A minibinder against a prolamin-like domain-containing protein from Brassiceae

The starting design is a 91-residue helical minibinder that lays its second and third helices against a largely helical site on a prolamin-like domain-containing protein from Brassiceae.

Target: MERKQIKAMFFILTMIMALVCHHQSEAISFVGRLKCVLDIRSVEGCVDAIKKATKGDSRGLDKQCCDAISGLTNDCLPIIFSGGPAIGLLVKAACTHKFDDVN

Starting design: SMIDIIRAQIKALKKLVEEAKKTKDKAIVSAAKNAMERIIDALHYQKFNVPHSKKEEKQLDELLFMLLRVAEDFDEFLAEYEAEQAAKDNN

Backbone model:
Amino acid sequence: MERKQIKAMFFILTMIMALVCHHQSEAISFVGRLKCVLDIRSVEGCVDAIKKATKGDSRGLDKQCCDAISGLTNDCLPIIFSGGPAIGLLVKAACTHKFDDVN
Amino acid sequence: SMIDIIRAQIKALKKLVEEAKKTKDKAIVSAAKNAMERIIDALHYQKFNVPHSKKEEKQLDELLFMLLRVAEDFDEFLAEYEAEQAAKDNN
Repeated sequence: MERKQIKAMFFILTMIMALVCHHQSEAISFVGRLKCVLDIRSVEGCVDAIKKATKGDSRGLDKQCCDAISGLTNDCLPIIFSGGPAIGLLVKAACTHKFDDVN
Repeated sequence: SMIDIIRAQIKALKKLVEEAKKTKDKAIVSAAKNAMERIIDALHYQKFNVPHSKKEEKQLDELLFMLLRVAEDFDEFLAEYEAEQAAKDNN
């Protein structure tokens, strides 16, 4: 598959997931919201680094923190992080960029 | 303490959910939804913004699990309740 096609597929999938997350967020059950709040436990050691990253300073995002963030579902990002769904996705993307996947 | 206040609110919410299920009163159901939302927001705020001792962190986790059990019960009820209300509104 060409890199252009992969990038276009990723962009389209990201757009669809954002739309689905928006609608799911409006219809998300109380159980779903609470499970997301419980997931803060997996990033508790990173909370200050995440707060700085949402303001544009990603220097505090180490690999352990980024591994924990990568385990969060996209539905939980707007619930856990103030600033809406885009901020959580950007933090995940910054983590991927800093600590490239081994493929 | 804030943890004691939230614990009391969850206990009161449990009773309110039981009343909502028993009566299916629209105002009681709405009040239970609002109370649930406020308590979830309070627990989120405590977990994300307020430093706590290890003991307090454990207490907050216990409250989250306690509220999760109430939410499981209420979500199950709401699924049926909301479907019933939509059917009535559609005539």

At one end of the interface, the binder's M36, I40, A71, F74 and L78 gather around target F30, and binder D75 hydrogen bonds to the backbone of target F30 and V31. In the middle, binder L64, F65, L67 and L68 cover target V31, L34, V37 and L38, while binder D41 pairs with target R33. At the other end, binder H44 lies against target V37 and I80, and binder F48 against target I40, V47, K51 and F81. All structures and effects described here come from computational prediction, and none has been measured.

The first variant changes M to Y at position 36 and A to R at position 71, and is predicted to bind far worse than the start. The model finds no reliable placement for it. Both original residues touch target F30, so the larger replacements may crowd it, though neither is tested alone.

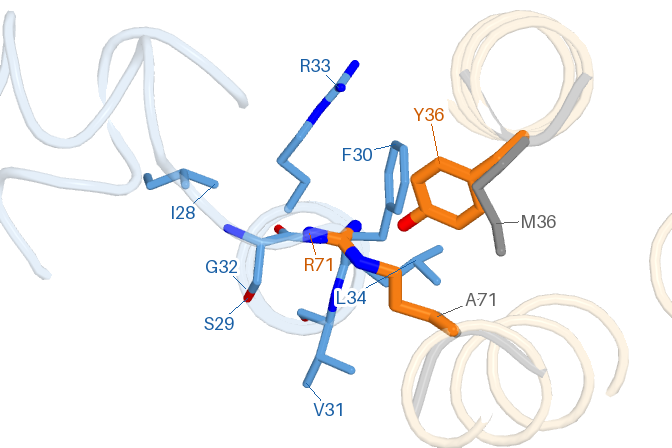
A to R at position 71 and M to Y at position 36, laid onto the earlier pose near target F30 and V31, with old side chains gray, new ones orange and target residues blue. Only one of the repeated predictions is pictured each time, with dashes for its possible hydrogen bonds; the description keeps to bonds found in a majority of the models.

Changing F to Y at position 48, E to D at position 57 and E to W at position 72 ranks far lower than the start. The binding pose becomes uncertain. A hydroxyl among nonpolar target residues or a bulky tryptophan beside target V31 could each be responsible.

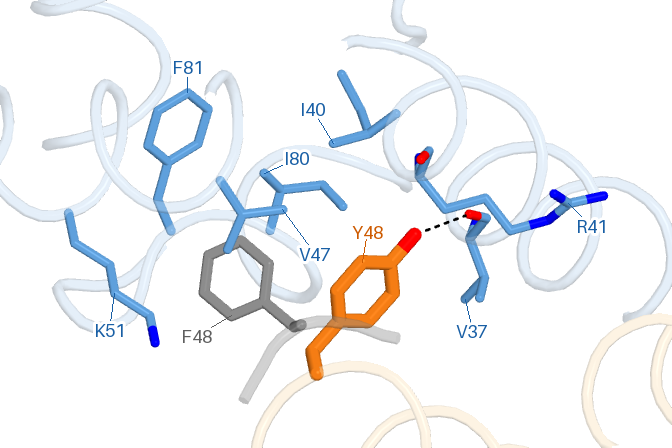
F to Y at position 48, with target I40, V47, K51 and F81.

With K to A at position 47 and E to D at position 57, the design is predicted to bind better and becomes the best design so far. Binder E57 sat close to target E44, a like charge, whereas the shorter D57 forms a salt bridge and a backbone hydrogen bond with target R41. Binder A47 rests against R41 too, where the lysine touched target I40. Trading repulsion for attraction plausibly helps, but the two mutations share the credit.

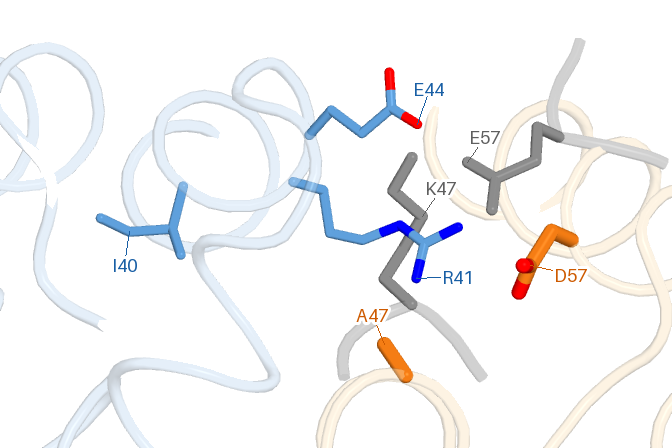
K to A at position 47 and E to D at position 57, with target I40, R41 and E44.

The next variant combines F to Y at position 48, L to I at position 67 and E to D at position 72, and underperforms the best design so far in silico. Binder Y48 gains a hydrogen bond to the backbone of target V37, and I67 still meets target L34. However, D72 only grazes target V31, and binder L64 and A71 lose contact with target V37 and V31, respectively. Looser packing may outweigh the new bond.

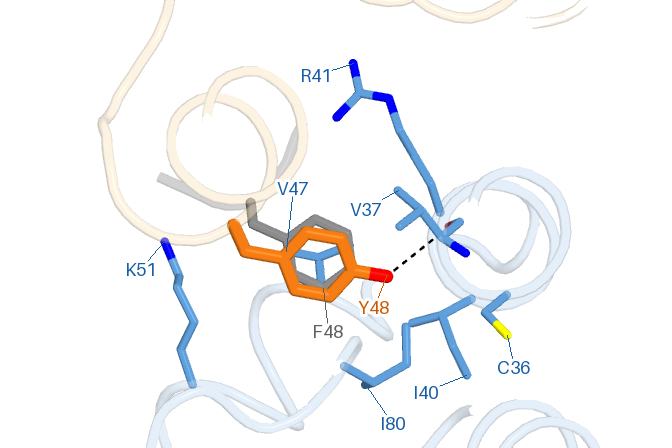
F to Y at position 48, with target V37, I40, V47 and I80.

Together, E to I at position 37, F to A at position 48 and D to Q at position 57 are predicted to impair binding severely. No dependable pose emerges. The mutations remove the acids that pair with target R33 and R41, along with the ring that covers target I40, V47 and I80, and any of these losses could matter.

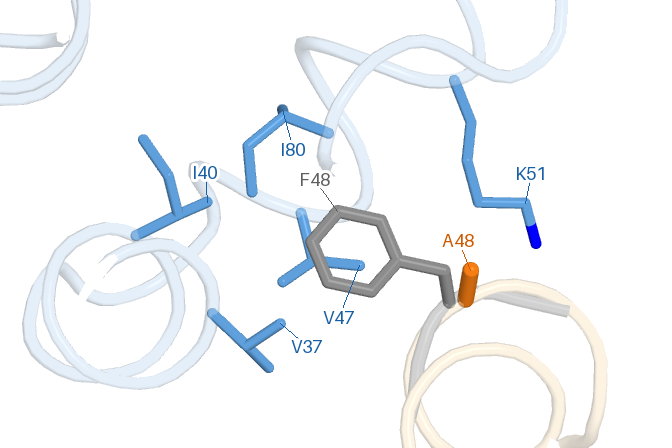
F to A at position 48, laid onto the earlier pose near target I40, V47 and I80.

A variant with F to E at position 48, D to N at position 61 and L to Y at position 67 comes out far behind in the prediction. It too lacks a settled pose. Likely liabilities are a charge facing nonpolar residues, the loss of binder D61's salt bridge to target R41, and extra bulk against target L34.

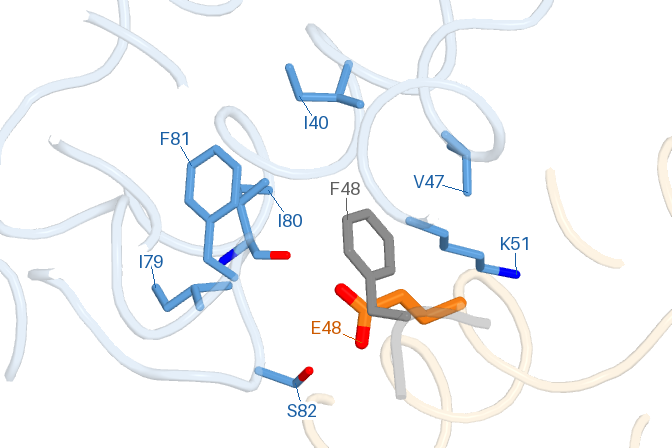
F to E at position 48, with target I40, V47 and I80.

On its own, F to K at position 48 ranks far lower. The lysine keeps the backbone hydrogen bond to target K51 but gives up the packing against target I40, V47 and I80. This suggests that the position needs nonpolar contact, which the backbone bond cannot replace.

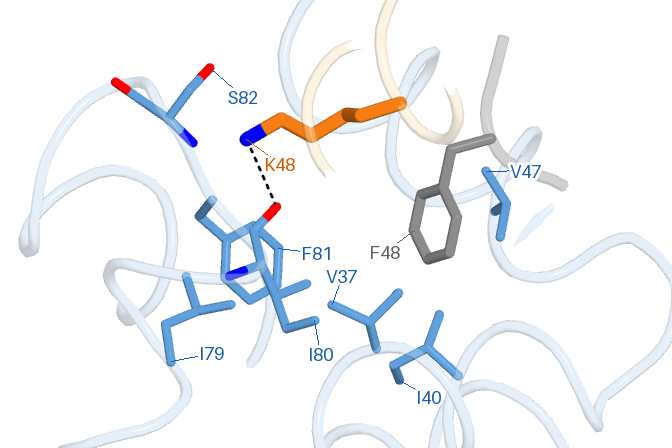
F to K at position 48, with target I40, V47 and I80.

Another single mutation, F to L at position 48, is predicted to improve binding and is carried forward. The leucine sits against target V37 and V47, without the bond to target K51. Binder H44 now reaches target L34 and releases the backbone of target I79, while binder A47 gains a backbone hydrogen bond to target R41. A smaller hydrophobic side chain may let the helix settle more comfortably.

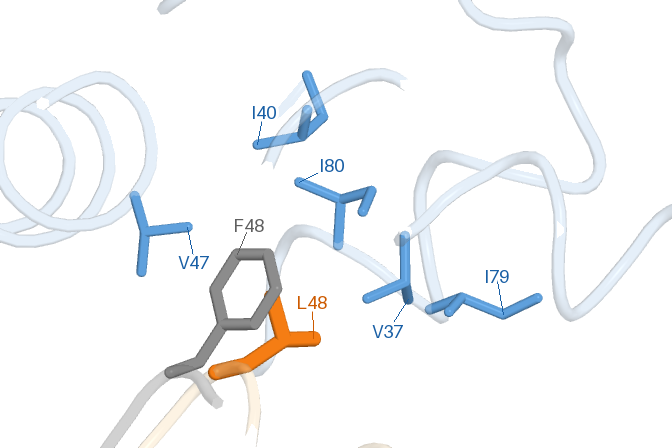
F to L at position 48, with target V37, I40, V47 and I80.

Making L to Y at position 48, D to N at position 61 and L to M at position 68 puts the design far behind in the prediction. Binder Y48 bonds to the backbone of target V37, and M68 keeps the leucine's partners, target V31 and L34. But N61 offers target R41 a hydrogen bond in place of a salt bridge, and the contacts that binder H44 and A47 just gained disappear. The weaker hold on R41 is one possible cause.

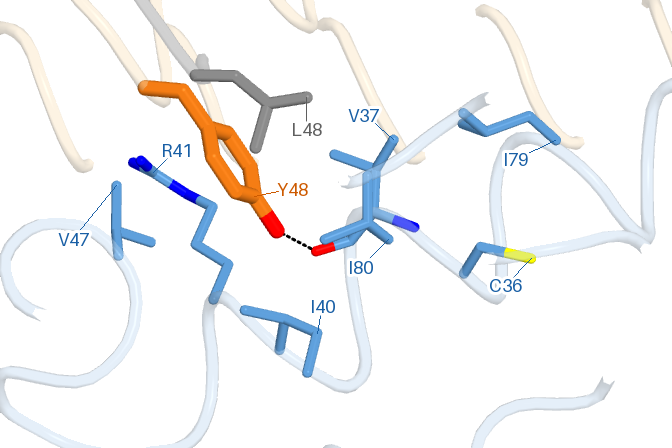
L to Y at position 48, with target V37, I40, V47 and I80.

The lone mutation L to P at position 48 is predicted to bind much worse. Proline keeps target V47 but loses V37. Binder H44 and Y45 find backbone hydrogen bonds at target I80 and S82, while binder I40 leaves target F30 and binder A47 loses its bond to target R41. Proline cannot donate a helical hydrogen bond, so it may distort the helix and shift the fit.

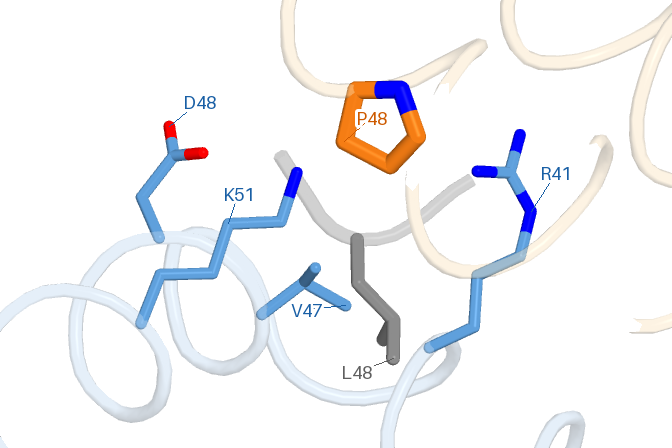
L to P at position 48 near target V47 and K51, with the old binder laid onto the new pose.

Next come D to E at position 61, L to K at position 67 and L to F at position 68, which together rank far lower. The model cannot place this variant with confidence. A lysine against target L34 or a rigid ring against target V31 and L34 could disrupt the hydrophobic center, and the longer acid may suit target R41 less well.

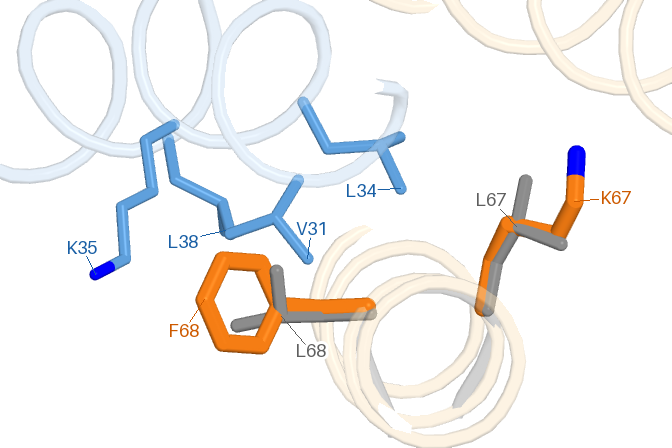
L to F at position 68 and L to K at position 67, laid onto the earlier pose near target V31, L34 and L38.

The combination of H to Q at position 44, L to D at position 48 and D to Q at position 57 underperforms by a wide margin in silico. Binder Q44 meets target V37 and I79, but D48 has only a backbone bond to target K51, and Q57 cannot form the salt bridge to target R41. Binder E37 also loses its pairing with target R33. As with lysine, a charge at position 48 abandons the nonpolar packing, which probably contributes.

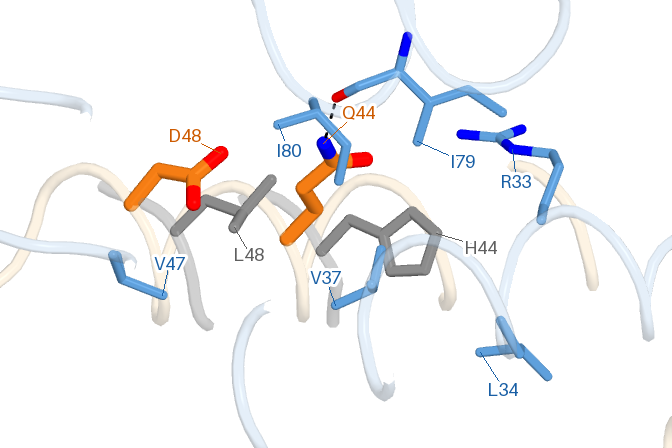
H to Q at position 44 and L to D at position 48, with target V37, V47 and I79.

With M to Q at position 36 and H to K at position 44, predicted binding is far worse. Binder Q36 still touches target F30, but K44 makes only glancing contact with target V37 and I79, where histidine lay against R33, L34 and V37. Binder L74's eventual role aside, the grip on target F30 loosens, as binder F74 loses contact and D75 loses a backbone bond. Either a positive charge near target R33 or a more polar neighbor for F30 might be the cause.

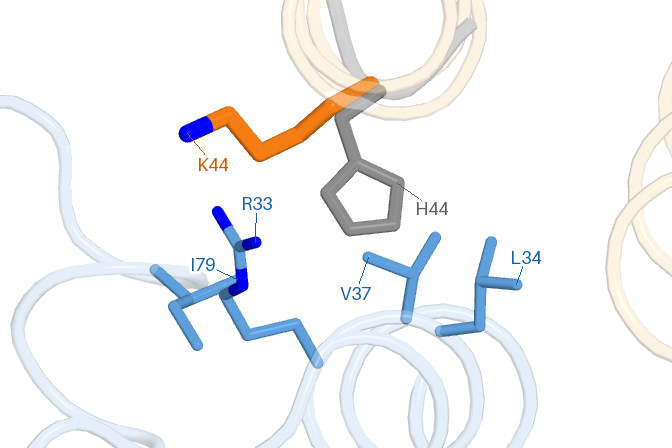
H to K at position 44, with target R33, L34, V37 and I79.

A variant carrying E to D at position 37, H to Q at position 44 and F to L at position 74 comes out ahead in the prediction and is the new best design so far. Binder D37 keeps the salt bridge to target R33, Q44 lies against target V37 and I79, and L74 stays on target F30. Binder I40 adds contact with target R33 and binder L48 with target I80, while binder L78 leaves F30. These modest shifts do not single out any one mutation.

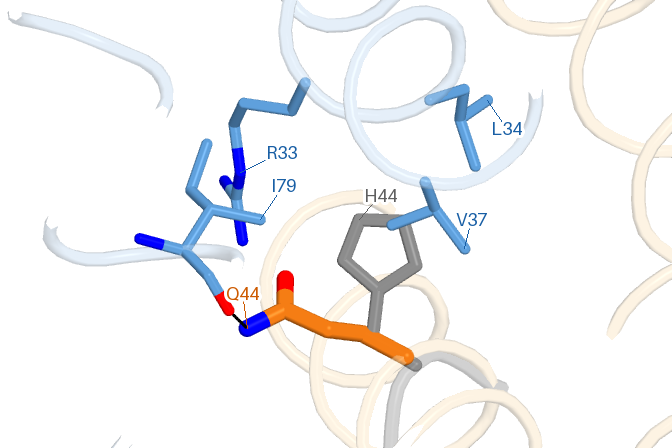
H to Q at position 44, with target R33, L34, V37 and I79.

Changing F to Y at position 65 leaves the ranking essentially unchanged, and phenylalanine is kept. Either ring rests on target L38, so the hydroxyl appears to be tolerated without adding anything.

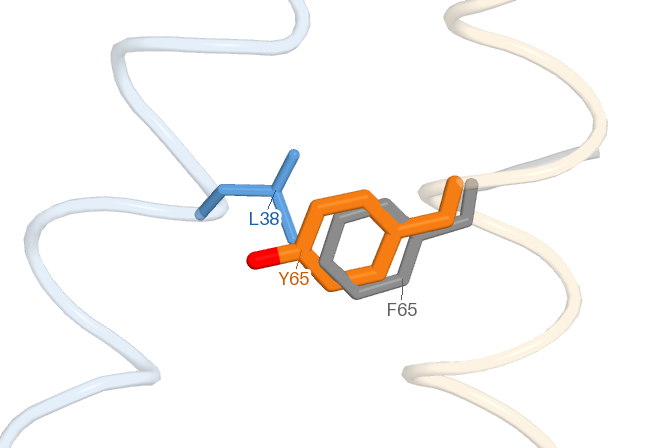
F to Y at position 65, with target L38.

The pair I to V at position 40 and L to Y at position 48 is predicted to impair binding greatly. The shorter V40 no longer reaches target F30. Binder Y48 spreads across target V37, I40, V47 and I80 and makes a backbone bond to target K51, yet the broader contact does not rescue the variant. The gap beside F30, the bulk of tyrosine or both may be at fault.

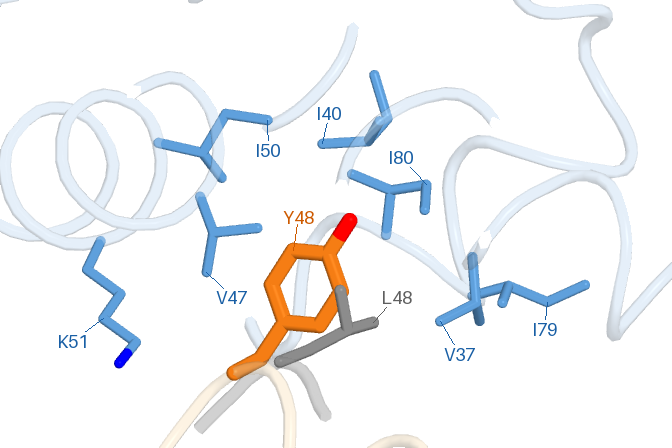
L to Y at position 48, with target V37, I40, V47, K51 and I80.

Introducing M to R at position 36, I to L at position 40 and D to N at position 41 ranks far lower. Binder R36 and L40 keep their predecessors' partners, but N41 reduces a salt bridge with target R33 to a hydrogen bond. Binder A71 and E72 lose target V31, and binder L74 loses target F30. Removing an acid while adding an arginine plausibly makes this region less welcoming to R33.

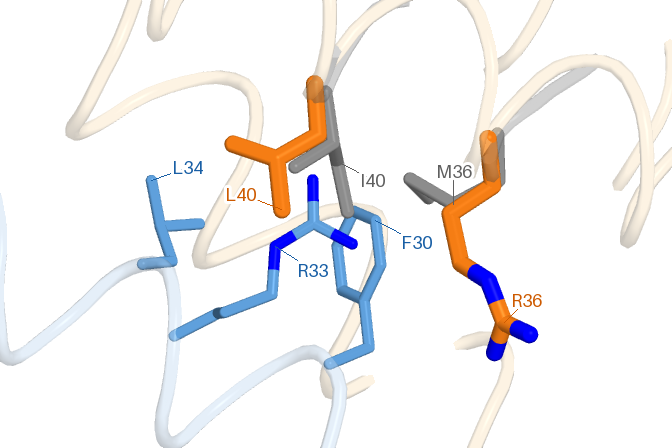
I to L at position 40 and M to R at position 36 near target F30, R33 and L34, with the old binder laid onto the new pose.

The best design overall carries E to D at position 37, H to Q at position 44, K to A at position 47, F to L at position 48, E to D at position 57 and F to L at position 74. It ranks far higher than the start, and its interface is predicted with confidence.

Final design: SMIDIIRAQIKALKKLVEEAKKTKDKAIVSAAKNAMDRIIDALQYQALNVPHSKKEDKQLDELLFMLLRVAEDLDEFLAEYEAEQAAKDNN

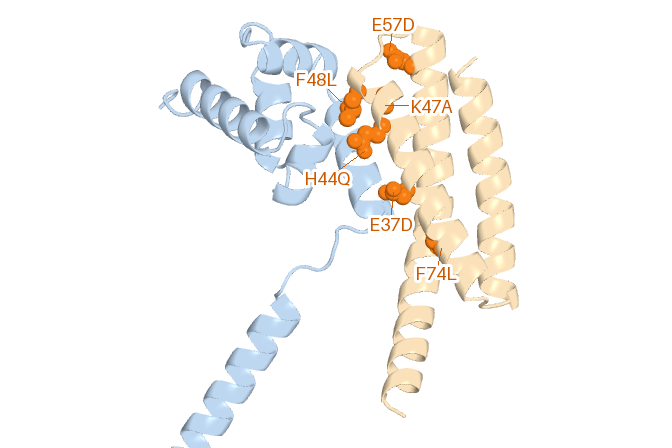
The whole final complex, with the target pale blue, the binder pale orange and the side chains that differ from the start as orange spheres.

The predictions favor a hydrophobic face flanked by acids. Binder M36, I40, A71 and L74 enclose target F30, with binder D75 bonding to the target backbone there, and binder L64, F65, L67 and L68 cover target V31, L34, V37 and L38. Binder D37 and D41 pair with target R33, while binder D57 and D61 pair with target R41, alongside the small A47. Neutral glutamine fits at binder position 44, and either phenylalanine or tyrosine serves at 65.

The clearest preference is at binder position 48, where leucine is favored over phenylalanine, and lysine and proline are strongly disfavored. Every variant with tyrosine, alanine or an acid there also ranks lower, though always alongside other mutations. With the same caveat, the predictions argue against neutralizing the acids that face the target's two arginines, and against adding bulk or positive charge around target F30 and L34.